Varying a nanobody against ribosome-binding factor A

The nanobody covers a surface of ribosome-binding factor A from Roseiflexus castenholzii formed by one face of a helix, the phenylalanine-bearing loop that follows it, and a neighbouring patch around a methionine. All structures and binding effects here are computed, and experiments might disagree.

Target: MSKRTEQLGHEIQRILGEILQYELKDPRVGFATVVGVEVTADLQIARVRISVMGTPEERKETMAALERAKGFLRRRLAEELNYLRFVPELRLILDTSVDYSLHIDELLRRAAAERAGSPPPQPEDDKPAE

Starting nanobody: QVQLVESGGGLVQAGGSLRLSCAASGFTVSDYAMAWFRRAPGKEREFVAYIRGRNGSTIYTDSVKGRFTISRDHAKNTVSLQMNSLRPEDTAVYYCAFKGLYGQHYLNYWGQGTRVTVSA

Computed backbone of the complex, before any changes:
């Protein structure tokens, strides 16, 4: 049970990350980071934790833009996760954790300090024309 | 290893120009969304400019439109921010950022920043 919901949560996080990176036009949404997705045991709800960089006003605006795009996000999830009978309802949650802010800075230091074997994988394309 | 190194900051008078550069290693800048953010004294980091991966489209925050230009140089693997008509309000530490894959998840990566001071 926890393994299945964890795997689905990780997959949703990956797909939403790609959508935010490549498919939404507002760049502030593109730098909104999906930091975790927790799926309920009945697979009905996905709690999507989002970190947004910027001023408090910019964070509120970005979350509002994501809420307006929620139908698009869910439709794209349904296309990618077509093996599910129903895509979980998305609940978008602004993550204001201090630990996440340190985690981003630490990841940059760790990535900069890491030796061979751990560079980020490169996407093939930004987006095909279709 | 992924690394971002900003340079080009300094002291300049209002109305002047500066060009910031961000040297990237461990990935190809043309493959990723790249951005500049800035943090003014006593304020949160705010968005400045964005250049989208392969198609190269750009977006700017309203306060810098027409004055700042983000660009990239594939041969040097750099992203630049040309800043013209500088104002005291542009005083900040400027950070280069990209959003890349770490394993199967997208994460933000940041440089250490370069300081820009615009005197009245």
């Amino acid at each position: 049970m926890s393994k299945r919901t964890e795997q689905l949560g990780h997959e949703i996080q990956r797909i939403l990350g790609e959508i935010l990176q490549y498919e939404l036009k507002d760049p502030r949404v593109g730098f909104a980071t999906v930091v975790g997705v927790e799926v309920t045991a009945d697979l009905q709800i996905a709690r999507v934790r989002i970190s947004v960089m910027g001023t408090p006003e910019e964070r509120k605006e970005t979350m509002a833009a994501l809420e307006r795009a929620k139908g698009f996000l869910r439709r794209r999830l349904a296309e990618e996760l077509n093996y599910l009978r129903f895509v979980p309802e998305l609940r978008l949650i602004l993550d204001t954790s201090v630990d996440y802010s340190l985690h981003i800075d630490e990841l940059l230091r760790r990535a900069a300090a890491e030796r061979a074997g751990s560079p980020p994988p490169q996407p093939e394309d930004d987006k095909p024309a279709e | 290893q992924v690394q971002l190194v900003e340079s080009g900051g300094g002291l300049v008078q209002a109305g002047g120009s500066l060009r910031l550069s961000c040297a990237a290693s461990g990935f190809t800048v043309s493959d990723y969304a790249m951005a500049w953010f800035r943090r003014a004294p006593g304020k949160e980091r705010e968005f400045v400019a964005y250049i989208r991966g392969r198609n190269g489209s750009t977006i700017y925050t309203d306060s810098v439109k027409g004055r700042f230009t983000i660009s990239r140089d594939h041969a040097k693997n750099t992203v630049s921010l040309q800043m013209n008509s500088l104002r005291p309000e542009d005083t900040a530490v400027y950070y280069c950022a990209f959003k890349g894959l770490y394993g199967q998840h997208y994460l933000n990566y940041w440089g250490q920043g370069t300081r820009v001071t615009v005197s009245a």

Residues are numbered sequentially along each chain, without an antibody numbering scheme. At the start, binder residues from the framework and all three binding loops (CDR1 to CDR3) surround target F31, while CDR3 also lies against the helix near target Q21.

The first variant, N108M in CDR3, is predicted to be deleterious. The asparagine rests on target F31 and hydrogen-bonds to its backbone and to target T33. Methionine lacks the amide that makes such bonds, which may explain why the variant has no reliably modelled binding position.

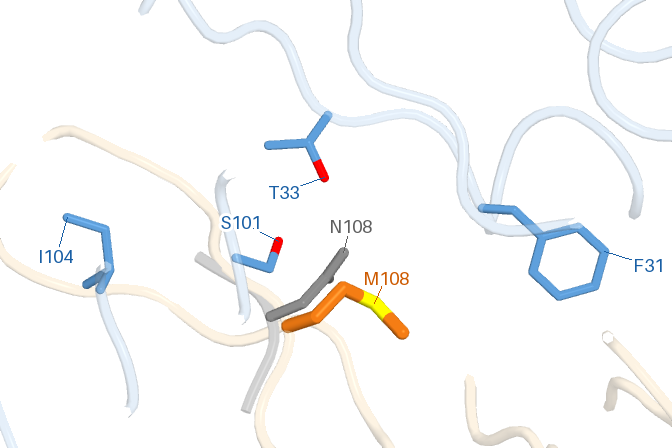
N108M near target F31 and T33, with the old side chain gray, the new one orange and target residues blue. These views use one predicted model apiece and draw its polar contacts as dashes; the discussion ignores those that don't recur across predictions.

F27Y in CDR1 underperforms the starting design in silico. Binder F27 has no lasting contact with the target, yet adding a hydroxyl leaves the nanobody's placement uncertain. The contacts do not explain this.

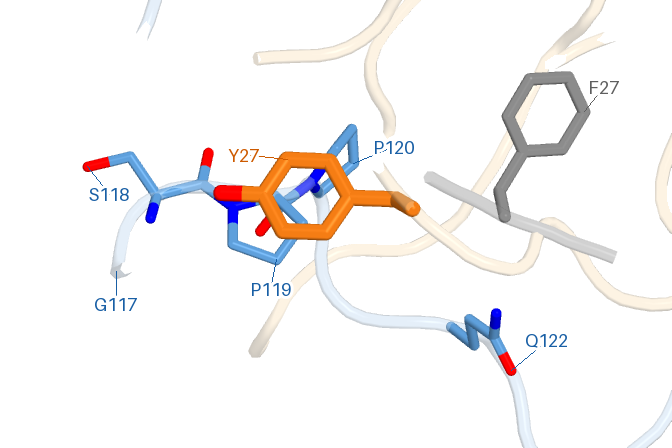
F27Y overlaid on the earlier pose, near target S118, P119 and P120.

With Y106L in CDR3, the nanobody is predicted to bind more weakly. The tyrosine lies across target G17, E18, Q21 and Y22, whereas the leucine variant cannot be placed with confidence. Glycine leaves a flat spot on a helix, which a broad ring probably covers better than a branched side chain.

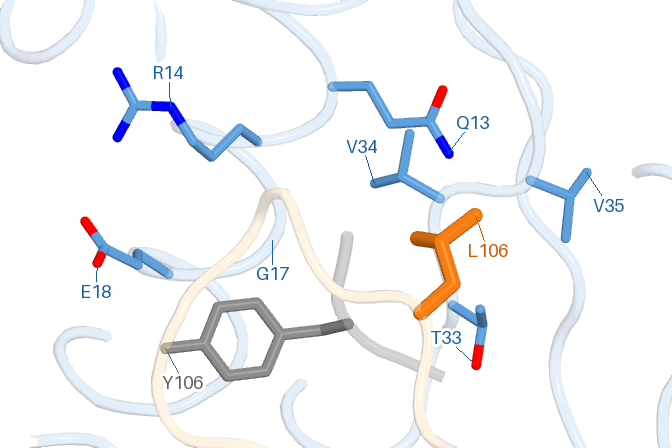
Y106L overlaid on the earlier pose, near target R14, G17 and E18.

A33I in CDR1 is a predicted gain. Alanine only grazes target Q21 and F31, while isoleucine packs against target G30 and F31, so the larger hydrophobic group seems to fill spare room beside the loop. Binder V2 also gains contact with target L107. This variant becomes the best design so far.

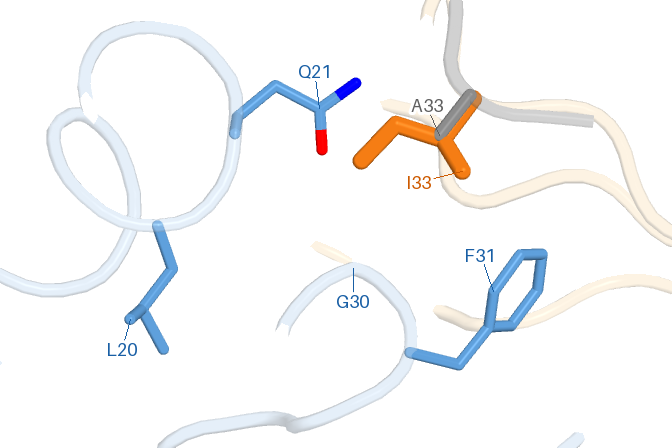
A33I beside target Q21, G30 and F31, with the old binder overlaid on the new pose.

Adding Y32P, G53P, Y102H and L107Y together is predicted to be beneficial. In CDR2, P53 meets target Y22, where glycine made no steady contact. Binder position 32 still only brushes target Q21, and positions 102 and 107 give up a hydrogen bond to target E114 and packing on target Y100, respectively. The nanobody shifts, its D31 now hydrogen-bonding to target Q21 and Y22 and its Y50 reaching target G30. No single mutation can be credited, and all four are carried forward.

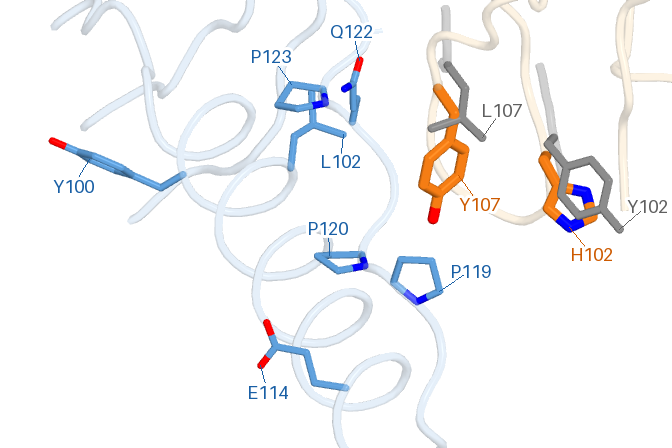
Y102H and L107Y, with target Y100, L102 and E114.

Combining I33L, A97L, Y106L and N108L brings a large predicted loss against this new best design, and no dependable complex emerges. Binder I33, A97 and N108 all touched target F31, and binder Y106 covered the helix. The leucines may crowd the phenylalanine, and one cannot replace the hydrogen bond to target T33, but these effects are not separated here.

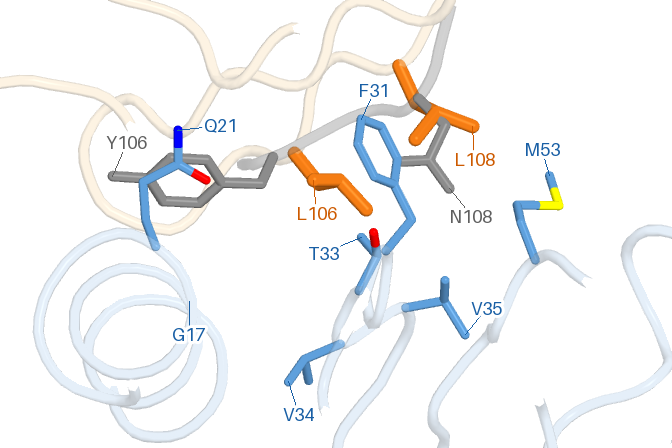
Y106L and N108L overlaid on the earlier pose, near target G17, Q21, F31 and T33.

Y106H is predicted to weaken binding. Histidine keeps the tyrosine's contacts with target G17, E18 and Q21, but the nanobody moves and its D31 loses the hydrogen bond to target Y22. A smaller, more polar ring apparently supports the arrangement less well.

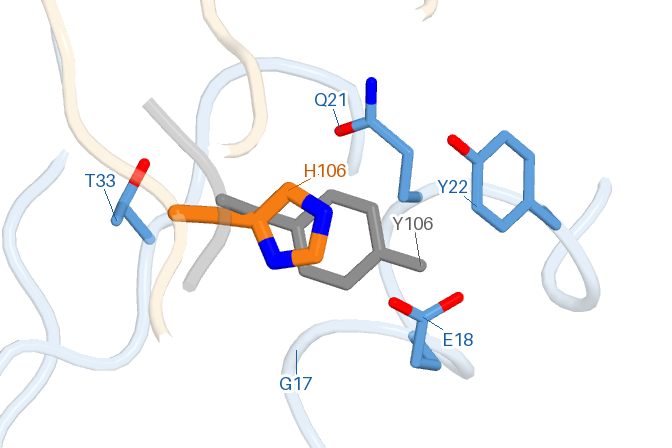
Y106H beside target G17, E18, Q21 and Y22.

The I33D variant underperforms in silico. Aspartate trades isoleucine's packing on target Q21 and F31 for a hydrogen bond to that glutamine. In the shifted complex, binder D31 loses its bonds to the helix and binder F37 leaves target F31. A charge probably suits this hydrophobic spot poorly, even with a bonding partner.

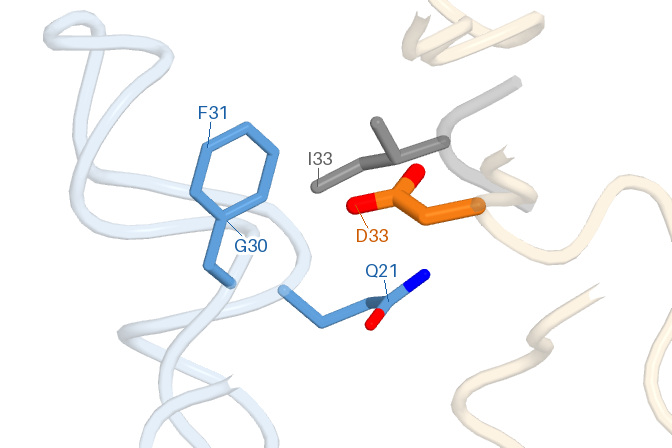
I33D beside target Q21, G30 and F31.

Together, I59E, Q104S, H105G and Y106P are predicted to be deleterious. Binder position 59 still touches target P27, but the three CDR3 positions lose their contacts along the helix, from target Q13 to Q21. The nanobody resettles, with new hydrogen bonds from its Y50 and K99 to target K25 and Q21, respectively. These apparently do not make up for the lost packing.

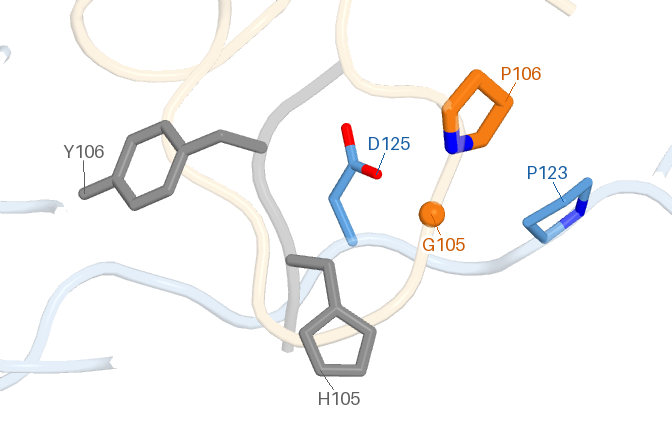
Y106P and H105G near target P123 and D125, with the old binder overlaid on the new pose.

A variant carrying P32T, Y50S, P53S and F98A is predicted to bind far more weakly, and its position on the target is unresolved. Binder Y50 and P53 had rested on target G30 and Y22, while the other two made only glancing contact. Lost packing or altered loop shapes could be responsible, and no one mutation can be blamed.

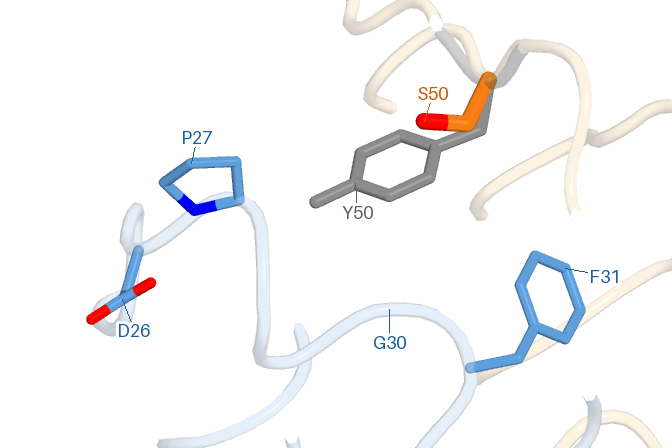
Y50S overlaid on the earlier pose, near target P27, G30 and F31.

On its own, Y106P gives a predicted loss. Proline touches target T33 in place of the helix face that tyrosine covered. As the complex shifts, binder H105 leaves target Q13 and binder N108 loses its bond to target T33. New helix contacts from binder K99 and Q104 seem insufficient to replace the aromatic ring.

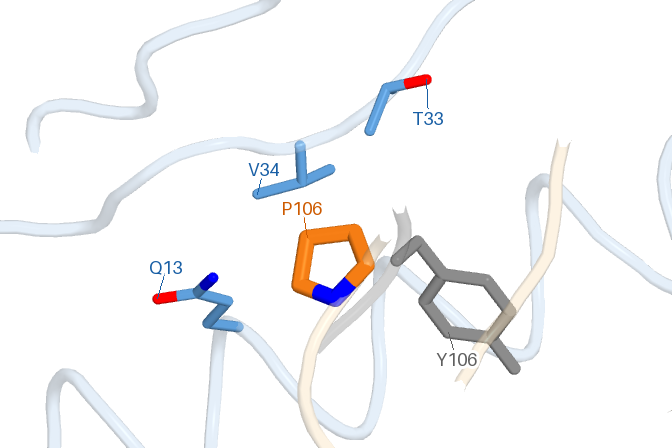
Y106P near target Q13, T33 and V34, with the old binder overlaid on the new pose.

R54V in CDR2 is predicted to be neutral, and the arginine is kept. Both side chains lean on target Y22, suggesting that this contact needs no positive charge. The nanobody shifts and its D31 loses the bond to that tyrosine, with little apparent net cost.

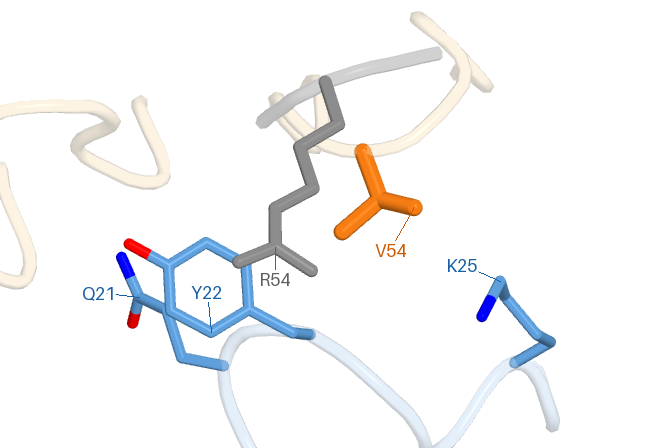
R54V near target Q21, Y22 and K25, with the old binder overlaid on the new pose.

A97L, at the base of CDR3, is predicted to be strongly deleterious. Leucine touches target F31 as alanine did, but the nanobody is displaced, losing contacts from its D31 to target Y22 and from its E44 to target P56. There is probably little room here, so added bulk pushes the partners out of register.

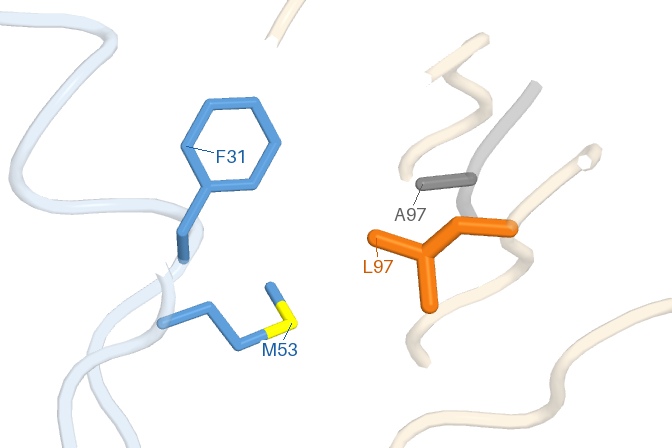
A97L beside target F31 and M53.

P53M underperforms the best design so far in silico. Proline sat against target Y22, whereas methionine finds no stable partner. The nanobody moves, and its F37, Y50 and R52 lose contacts with target F31, G30 and L24, respectively. The rigid proline may help hold CDR2 in a shape that fits.

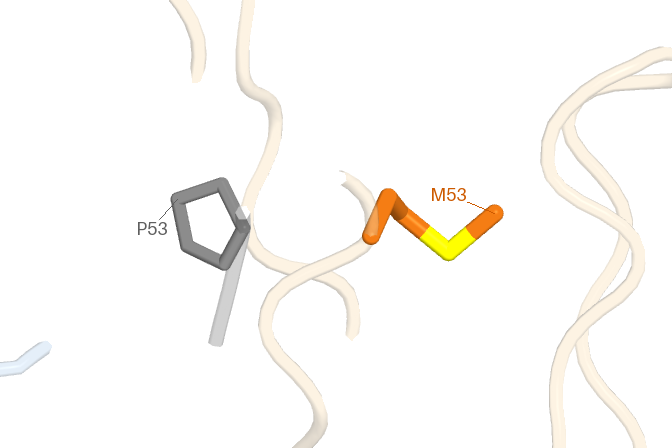
P53M, with the old binder overlaid on the new pose and no target residue near enough to draw.

P32Y, which restores the starting residue in CDR1, is predicted to bind more tightly and is kept. Proline skimmed target Q21, and tyrosine only lightly touches target Q21 and Y22. Binder D31 exchanges its earlier hydrogen bonds for one from its backbone to target Y22, while binder Q1 and V2 gain contact with target L108 and L107. The benefit may therefore be indirect, perhaps through a less constrained CDR1 backbone. A favorable group of mutations can evidently include one that is better undone.

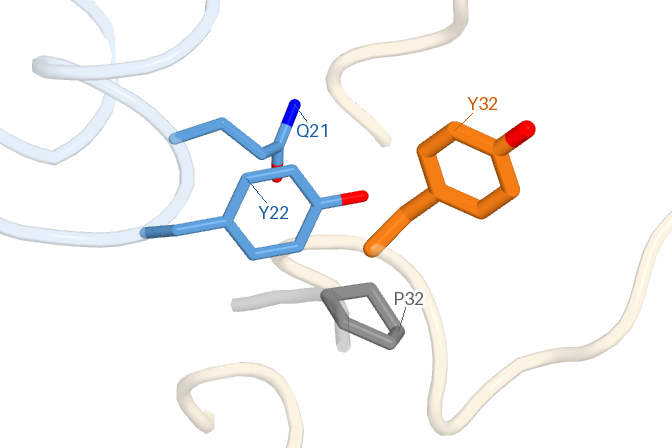
P32Y beside target Q21 and Y22.

In this updated design, Y106P produces a large predicted loss. The tyrosine covered target G17, E18 and Q21 and here also hydrogen-bonded to that glutamate. With proline, no convincing bound arrangement is found, consistent with a need for the large ring and perhaps its hydroxyl.

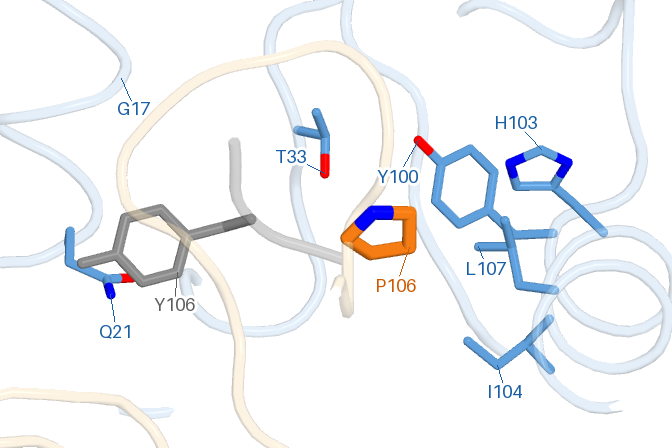
Y106P with target G17, Q21, T33 and Y100.

The best design overall is the P32Y variant, which differs from the start by A33I, G53P, Y102H and L107Y. It far outperforms the start in silico, although its modelled interface is only moderately confident.

Final nanobody: QVQLVESGGGLVQAGGSLRLSCAASGFTVSDYIMAWFRRAPGKEREFVAYIRPRNGSTIYTDSVKGRFTISRDHAKNTVSLQMNSLRPEDTAVYYCAFKGLHGQHYYNYWGQGTRVTVSA

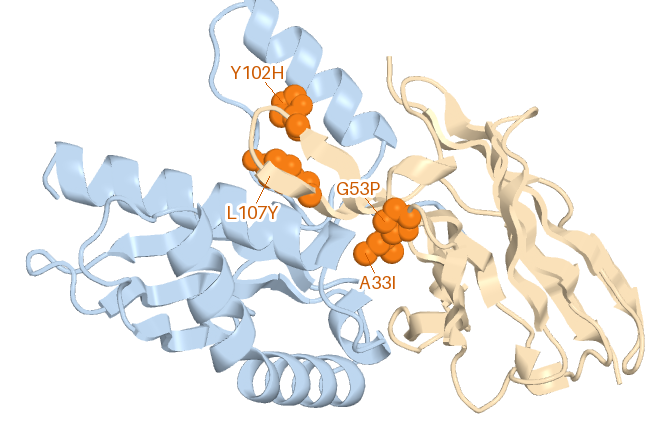
The final complex, with the target pale blue, the binder pale orange and side chains that differ from the start as orange spheres.

The predictions favor a binder that encloses target F31 with side chains of the right size: hydrophobic isoleucine at binder position 33, small alanine at 97, and asparagine at 108 to hydrogen-bond to the target backbone. Against the helix, they favor binder Y106 over target G17, E18 and Q21, binder P53 on target Y22, and tyrosine over proline at binder position 32. The final model also has binder K99 bonding to the backbone around target F31, and binder Y109 and W110 engaging target L102 and I104, though no variant tests these positions. The changes to avoid in the binder are a negative charge at 33, extra bulk at 97, methionine at 53 or 108, tyrosine at 27, and leucine, histidine or proline at 106.